Client: The target is a DUF1090 domain-containing protein from Enterobacterales, possibly just one domain of it. What is the site like?

Consultant: It is almost entirely helical and rich in charged side chains. Every structure and binding outcome we discuss comes from prediction, with nothing measured.

Client: Here is the target sequence: MKKIILLTSLLMVLGSAQAAEPATGCSAKRAEVVEQIKYADAHGNSSQKAGLEKALKEIDQHCTNEGLLADRQQRVSEKQAKVAEREADLREAQASGNSKKIAKQQKKLDSANEELKDAQAQLSK

The binder is an antibody Fv, which starts as: VH: QVQLVQSGAEVKKPGASVKVSCKASGYNFNFYDIHWVRQAPGQGLEWMGVIDIERGTAKYNEKFRGKATMTSDTSASTAYMELSSLRSDDTAVYYCARESQVYDHLLYWGQGTTVTVSS VL: DIVMTQSPSTLSASVGDRVTITCKASQDIDDELAWYQQKPGKAPKLLISDDNKPQSGVPSRFSGSGSGTEFTLTISSLQPDDFATYFCQQGVSLPYTFGQGTKLEIK

This is the structural model for those sequences.
Amino acid sequence: MKKIILLTSLLMVLGSAQAAEPATGCSAKRAEVVEQIKYADAHGNSSQKAGLEKALKEIDQHCTNEGLLADRQQRVSEKQAKVAEREADLREAQASGNSKKIAKQQKKLDSANEELKDAQAQLSK
Amino acid sequence: QVQLVQSGAEVKKPGASVKVSCKASGYNFNFYDIHWVRQAPGQGLEWMGVIDIERGTAKYNEKFRGKATMTSDTSASTAYMELSSLRSDDTAVYYCARESQVYDHLLYWGQGTTVTVSS
Amino acid sequence: DIVMTQSPSTLSASVGDRVTITCKASQDIDDELAWYQQKPGKAPKLLISDDNKPQSGVPSRFSGSGSGTEFTLTISSLQPDDFATYFCQQGVSLPYTFGQGTKLEIK
Repeated sequence: MKKIILLTSLLMVLGSAQAAEPATGCSAKRAEVVEQIKYADAHGNSSQKAGLEKALKEIDQHCTNEGLLADRQQRVSEKQAKVAEREADLREAQASGNSKKIAKQQKKLDSANEELKDAQAQLSK
Repeated sequence: QVQLVQSGAEVKKPGASVKVSCKASGYNFNFYDIHWVRQAPGQGLEWMGVIDIERGTAKYNEKFRGKATMTSDTSASTAYMELSSLRSDDTAVYYCARESQVYDHLLYWGQGTTVTVSS
Repeated sequence: DIVMTQSPSTLSASVGDRVTITCKASQDIDDELAWYQQKPGKAPKLLISDDNKPQSGVPSRFSGSGSGTEFTLTISSLQPDDFATYFCQQGVSLPYTFGQGTKLEIK
């Protein structure tokens, strides 16, 4: 929760029968970074702009849709492992019978499940 | 296994700059942020900032805004921190660190880079 | 910024002693507290996460407890390898902040 900054830009598809499919994969990732560069530039955030321009270069040189999917699948696997660890922590708290510890571990498990859900949602984007 | 290996010690004069590197191995570099922590001689630990490797953007402790610039090169799996306009009170050991997967605390640390600023 | 205050600053103890180091946060940090061990010339080593979750390979004599604003690191039977400086750190908000450190010395 505290470490994840999810920067998503919604590509607006306007109109009716003329609507194009939303960009996905590397094209969507590139478009999002380009929009963030424009925002940083407009607000004079030169340090942020420089970091985003480097990210854009890395996308142009190295991003493939196959590689991006593999990375996203690996992130899902890592979030599944985190959920499993939090489930074990909750079971330990439940065995202790301490209601305060149980509530705390349930909150942490809920947070880990939200992270997993977000990672799973990235698979189609 | 996760490793962070930092560049070697530096001796600089006041007014110079220095760029410290932190080469990562044993994990997907894009998945985790890199934090920078300093320790002045005989002093405690001070968090300087964090770079989001995936996005290439950094958040700084306000104390170090304008002093430190954090960047990365994902093709080299390397994070960098540049310190500008060095003064004698910038003499310290500078660490890079990565959080654990589960508990969001700094589990993996580089060996540290000593920067000495003297006239 | 959340201020982390450790006590004592220096602690003299003998092998076999039970020692306790205290960390106080200037505001409620829930259980988002870590303990680090640092030996001279070495990087800090994470011992305990989320107040009381030891890292893999950390001896069972190390334990953490507390919540909210007051936290304790306990070493139940001090060993020669445990003489070091210890730091607490809050992880709830940026900037992360550390306690000033507790140097544990041989008596």

How does it sit on the target?

Consultant: Numbering runs sequentially along each chain, without an antibody scheme. In the heavy-chain loops, CDR-H1 lies against the target from Asp71 to Glu78, CDR-H2 pairs with Arg75, and CDR-H3 covers Glu78 to Asp89. Acidic light-chain residues gather around target Lys108.

Client: The first step combines heavy-chain p.Asn30Asp and p.Gly56Tyr. How does it fare?

Consultant: The pair is superior by the score and becomes the running best. Heavy-chain position 30, in CDR-H1, only grazes target Arg75 before and after. In CDR-H2, Gly56 hardly reaches target Gly51 and Leu52, whereas tyrosine rests against both and Ala55. Covering that nonpolar patch plausibly outweighs the loss of hydrogen bonds to target Asp71 and Glu58 elsewhere, though neither swap can be credited alone.

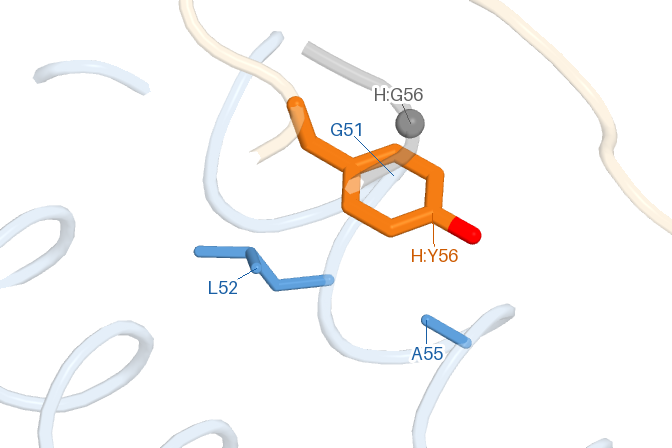
Heavy-chain p.Gly56Tyr beside target Gly51, Leu52 and Ala55, with the old residue gray, the new one orange and the target's residues blue. Each close-up shows one of several predicted models, with close polar atoms joined by dashes; the description keeps to bonds found in a majority of the models.

Client: With both carried forward, what about heavy-chain p.Gln101Trp in CDR-H3?

Consultant: That is a predicted loss. Glutamine lies against target Glu78 and hydrogen-bonds to its backbone. Tryptophan leans on target Ala81 and Lys82 instead, the binder shifts, and heavy-chain Val102 loses its packing against Lys82. The bulky ring seems a poor exchange for a well-placed polar contact.

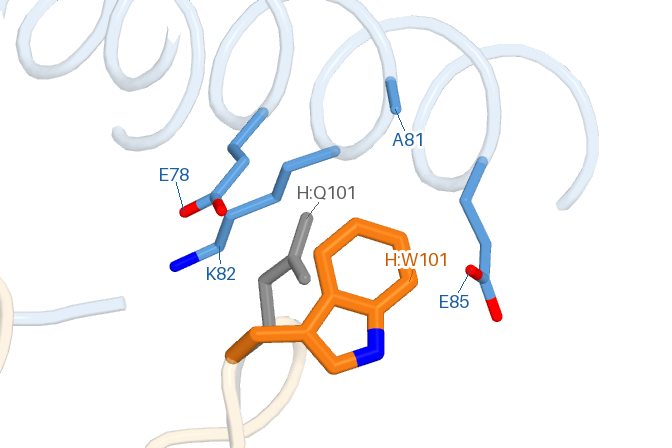
Heavy-chain p.Gln101Trp with target Glu78, Ala81, Lys82 and Glu85.

Client: And next door, heavy-chain p.Val102Gly?

Consultant: It is expected to reduce affinity sharply. Valine nestles against target Lys82 and Glu85, while glycine only brushes Lys82 and Arg86. The binder moves, and both neighboring loop residues lose a hydrogen bond to the target. Removing the side chain probably costs packing and loosens the loop.

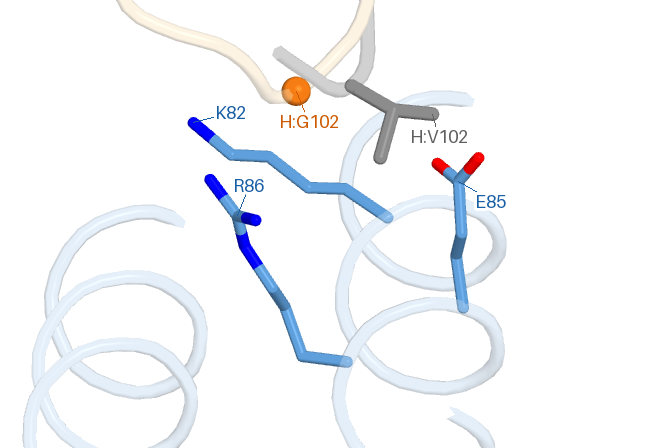
Heavy-chain p.Val102Gly with target Lys82, Glu85 and Arg86.

Client: How does heavy-chain p.Val102Gln compare with the running best?

Consultant: It is inferior by the score. Glutamine keeps contact with target Glu85 and adds a backbone hydrogen bond with Arg86, but gives up valine's packing against Lys82. A polar amide may suit the hydrocarbon stem of that lysine less well.

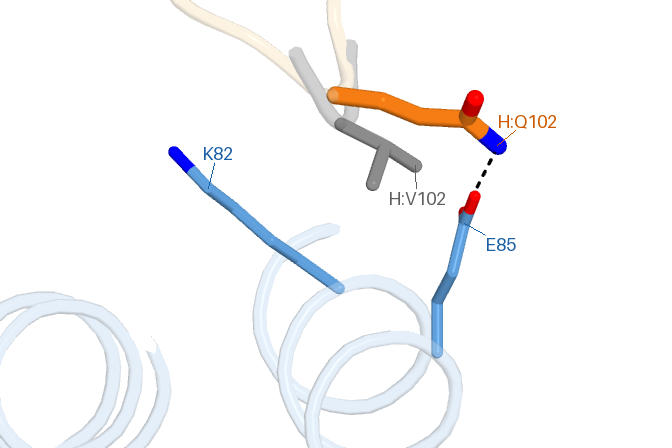
Heavy-chain p.Val102Gln beside target Lys82 and Glu85.

Client: What does heavy-chain p.Val102Phe do?

Consultant: It brings a predicted gain and joins the running best. Phenylalanine retains valine's contacts with target Lys82 and Glu85, reaches Ala81 and adds a backbone hydrogen bond with Arg86, although light-chain Asp50 loses its salt bridge to that arginine. Even a charged helix offers nonpolar surface, here an alanine and long side-chain stems, which the ring appears to cover well.

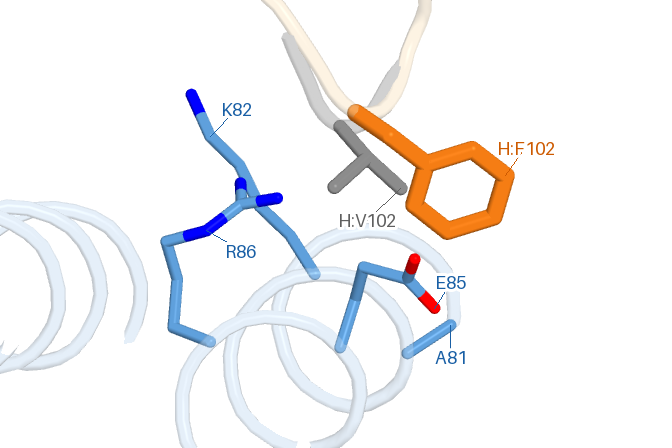
Heavy-chain p.Val102Phe with target Ala81, Lys82, Glu85 and Arg86.

Client: The next step pairs heavy-chain p.Phe102Ser with light-chain p.Asp31Gly. What happens?

Consultant: Together they are computed to be strongly unfavorable. Serine loses the ring's packing and merely skims target Lys82 and Arg86. In CDR-L1, Asp31 contacts target Lys104 and forms a salt bridge with Lys108, while glycine offers just a backbone hydrogen bond to Lys108. The binder also repositions. The result echoes glycine at heavy-chain 102, but either swap could contribute.

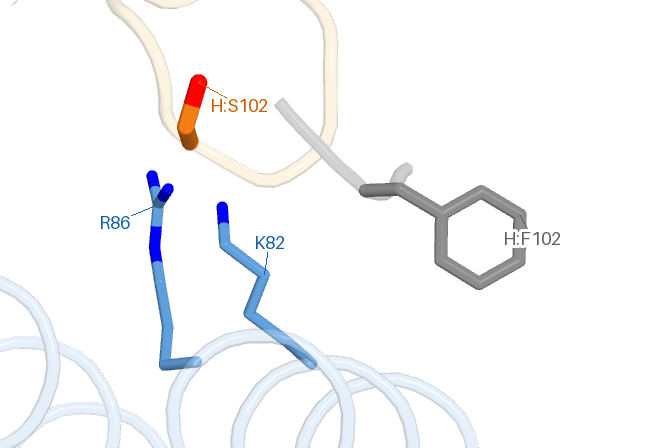
Heavy-chain p.Phe102Ser near target Lys82 and Arg86, with the old binder overlaid on the new pose.

Client: What about heavy-chain p.Phe31Lys in CDR-H1?

Consultant: The predicted loss is large. Phenylalanine sits against target Asp71, Gln74, Arg75 and Glu78. With lysine, the binder cannot be placed reliably, so there are no new contacts to interpret. The position may need nonpolar packing despite the acids nearby.

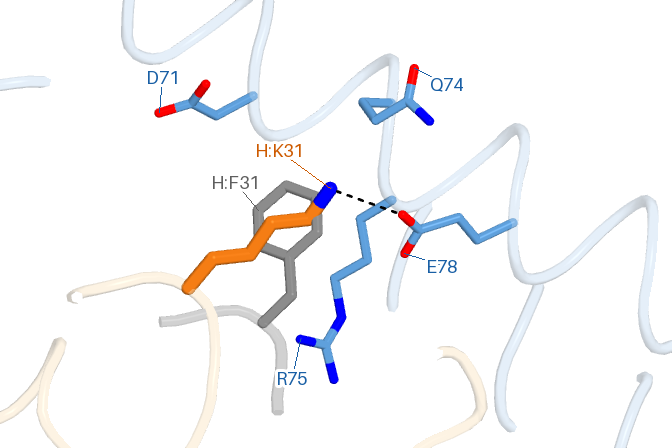
Heavy-chain p.Phe31Lys with target Asp71, Gln74, Arg75 and Glu78.

Client: And heavy-chain p.Asn28Ser together with p.Asp104Glu?

Consultant: They are about level by the score, and neither is kept. In CDR-H1, serine drops asparagine's faint contact with target Asp71. In CDR-H3, the longer glutamate turns a marginal contact with target Lys82 into a salt bridge, while light-chain Lys53 loses one with target Glu92. These changes may cancel.

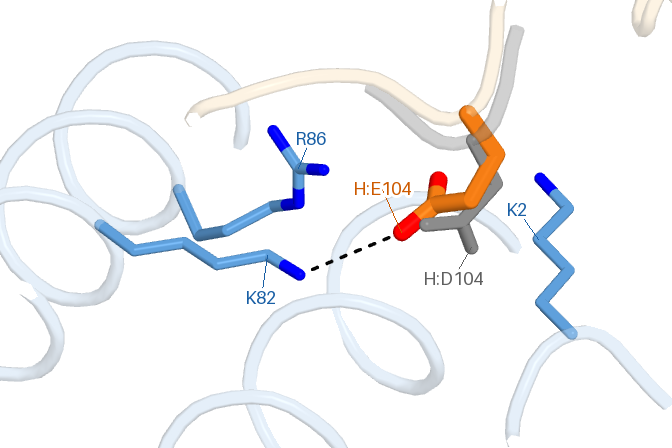
Heavy-chain p.Asp104Glu with target Lys2, Lys82 and Arg86.

Client: How does heavy-chain p.Gln101Asp turn out?

Consultant: It is far inferior by the score. Glutamine's hold on target Glu78 disappears, aspartate finds no lasting partner, and the binder shifts. It is probably too short, and its charge may repel Glu78. Tryptophan also loses the bond to that backbone, which suggests glutamine's reach and amide both matter.

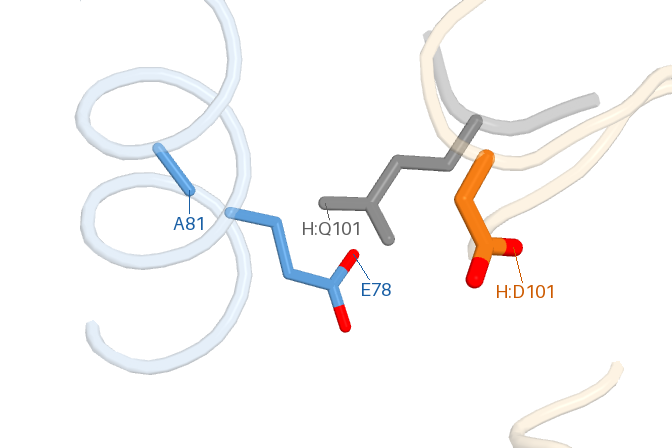
Heavy-chain p.Gln101Asp beside target Glu78 and Ala81.

Client: Over in CDR-L3, what does light-chain p.Gly91Tyr do?

Consultant: Predicted affinity is essentially unchanged, so the running best stands. Neither residue engages the target steadily. Elsewhere, light-chain contacts form with target Lys100 and Lys104 as salt bridges to Lys108 are lost, apparently an even trade.

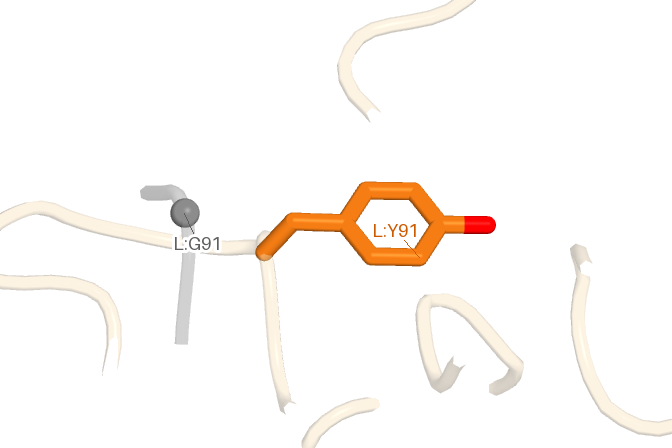
Light-chain p.Gly91Tyr, with no target residue close enough to draw.

Client: And heavy-chain p.Arg55Lys in CDR-H2?

Consultant: It is computed to be roughly neutral, and arginine stays. Arginine only grazes target Gln36, Gln48 and Leu52, and lysine grazes the same glutamines. Keeping the charge at a position so lightly engaged in this pose plausibly changes little.

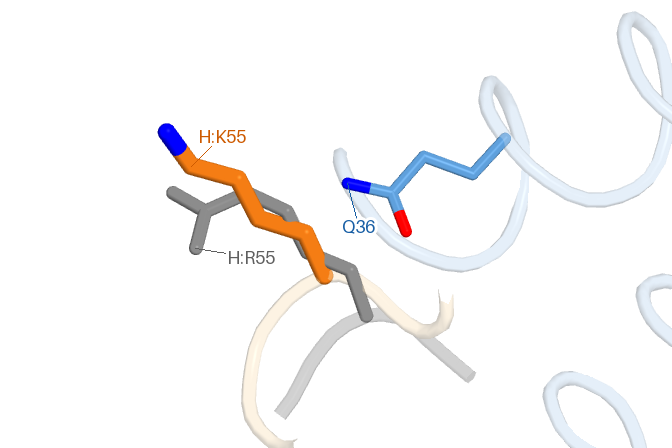
Heavy-chain p.Arg55Lys near target Gln36.

Client: What comes of heavy-chain p.Phe31Ile?

Consultant: It is expected to enhance affinity greatly and becomes the running best. Isoleucine keeps the ring's contacts with target Asp71, Gln74 and Arg75, but not Glu78. The binder resettles: heavy-chain Asn28 hydrogen-bonds to target Gln74, and heavy-chain Glu54 gains a salt bridge with target Arg72, while some contacts go, including heavy-chain Tyr56 against target Leu52. A more compact side chain that is still nonpolar may let the whole interface seat better.

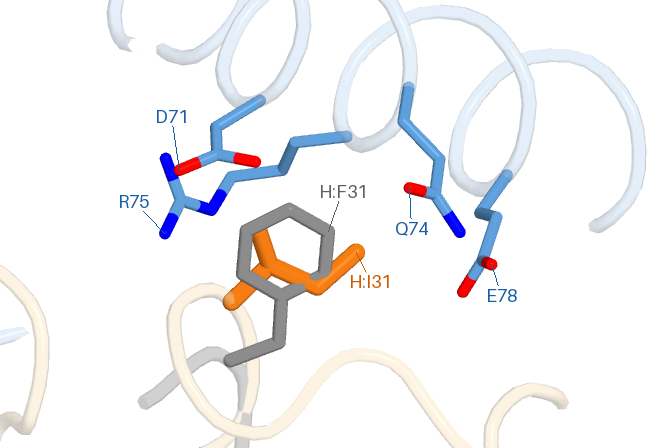
Heavy-chain p.Phe31Ile with target Asp71, Gln74, Arg75 and Glu78.

Client: On that background, how about heavy-chain p.Glu54Tyr in CDR-H2?

Consultant: A large predicted loss follows. Glutamate touches target Leu68 and forms salt bridges with Arg72 and Arg75. Tyrosine lies against Arg72 and hydrogen-bonds to it, but has no charge to offer. That arginine pair seems to need an acidic partner.

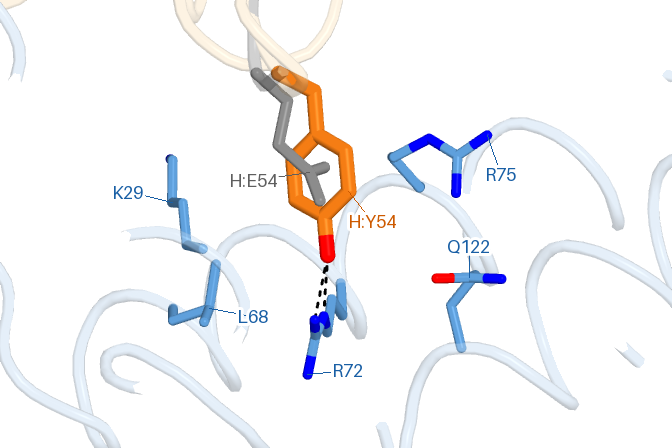
Heavy-chain p.Glu54Tyr with target Lys29, Leu68, Arg72, Arg75 and Gln122.

Client: What about heavy-chain p.Arg55Tyr plus p.Tyr103Ala?

Consultant: The combination is computed to be unfavorable. In the running best, heavy-chain Arg55 now makes a salt bridge with target Glu32 and hydrogen bonds with Gln36 and Gln122. Tyrosine keeps those bonds and adds one to Arg72, but loses the bridge. In CDR-H3, Tyr103 rests on and hydrogen-bonds to target Arg86, whereas alanine only brushes Lys79. This step cannot separate the two effects.

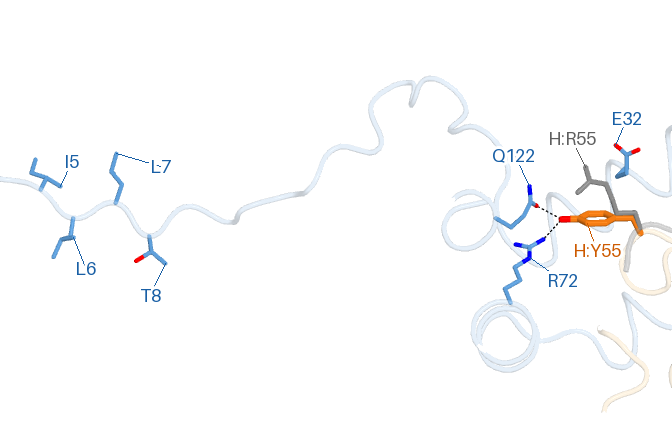
Heavy-chain p.Arg55Tyr with target residues including Glu32, Arg72 and Gln122.

Client: And heavy-chain p.Arg55Tyr alone?

Consultant: It too is inferior to the running best by the score. Tyrosine lies against target Lys29 and Glu32 and hydrogen-bonds to Arg72 and Gln122, but again the salt bridge is missing. Since lysine is tolerated, albeit in the earlier pose, positive charge is likely what counts. The separate cost of p.Tyr103Ala remains uncertain.

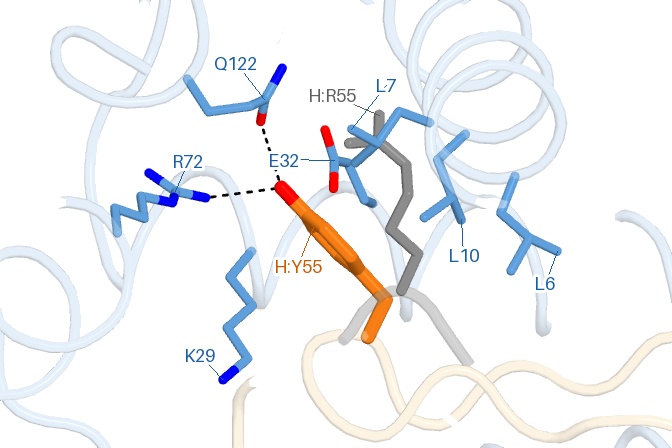
Heavy-chain p.Arg55Tyr with target residues including Lys29, Glu32, Arg72 and Gln122.

Client: How does heavy-chain p.Asp52Asn with light-chain p.Asp50Tyr fare?

Consultant: It is about even by the score, so neither is adopted. Heavy-chain position 52, in CDR-H2, has no stable target contact either way. In CDR-L2, Asp50 has a backbone hydrogen bond with target Lys104 and a salt bridge with Lys108, and tyrosine loses both. New hydrogen bonds elsewhere, to target Glu85 and Gln105, may compensate, but the contacts do not fully explain the tie.

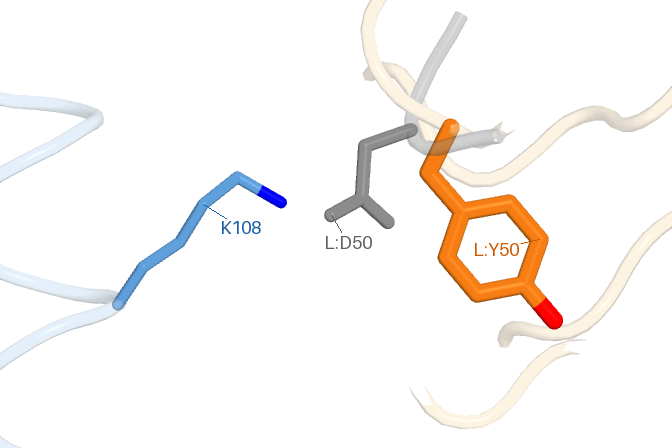
Light-chain p.Asp50Tyr near target Lys108.

Client: Which design comes out best overall?

Consultant: The one carrying heavy-chain p.Asn30Asp, p.Phe31Ile, p.Gly56Tyr and p.Val102Phe. It is far superior to the start by the score, and its interface is predicted with confidence. Its sequence is: VH: QVQLVQSGAEVKKPGASVKVSCKASGYNFDIYDIHWVRQAPGQGLEWMGVIDIERYTAKYNEKFRGKATMTSDTSASTAYMELSSLRSDDTAVYYCARESQFYDHLLYWGQGTTVTVSS VL: DIVMTQSPSTLSASVGDRVTITCKASQDIDDELAWYQQKPGKAPKLLISDDNKPQSGVPSRFSGSGSGTEFTLTISSLQPDDFATYFCQQGVSLPYTFGQGTKLEIK

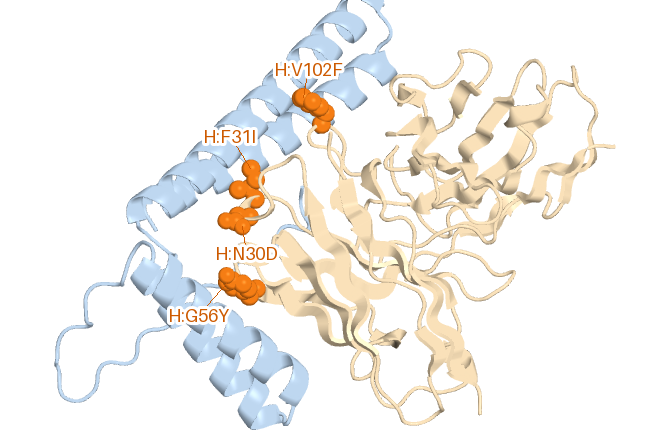
The whole final complex, with the target pale blue, the binder pale orange and side chains that differ from the start as orange spheres.

Client: So what does this target want from a binder?

Consultant: The predictions favor nonpolar side chains fitted to its helices: compact isoleucine at heavy-chain 31 against target Asp71, Gln74 and Arg75, and phenylalanine at heavy-chain 102 across target Ala81, Lys82 and Glu85. Heavy-chain Tyr56, ending up against target Val33 and Ala55, may help too.

Around these, they favor matched polar partners: heavy-chain Glu54 for target Arg72 and Arg75, a positive heavy-chain residue 55 for target Glu32, and heavy-chain Gln101 for the backbone of target Glu78. Light-chain acids face target Lys104, Lys107 and Lys108, though light-chain Asp50 appears replaceable.

The heavy-chain choices they disfavor are lysine at 31, tiny or polar residues at 102, tryptophan or aspartate at 101, and tyrosine in place of the charges at 54 and 55.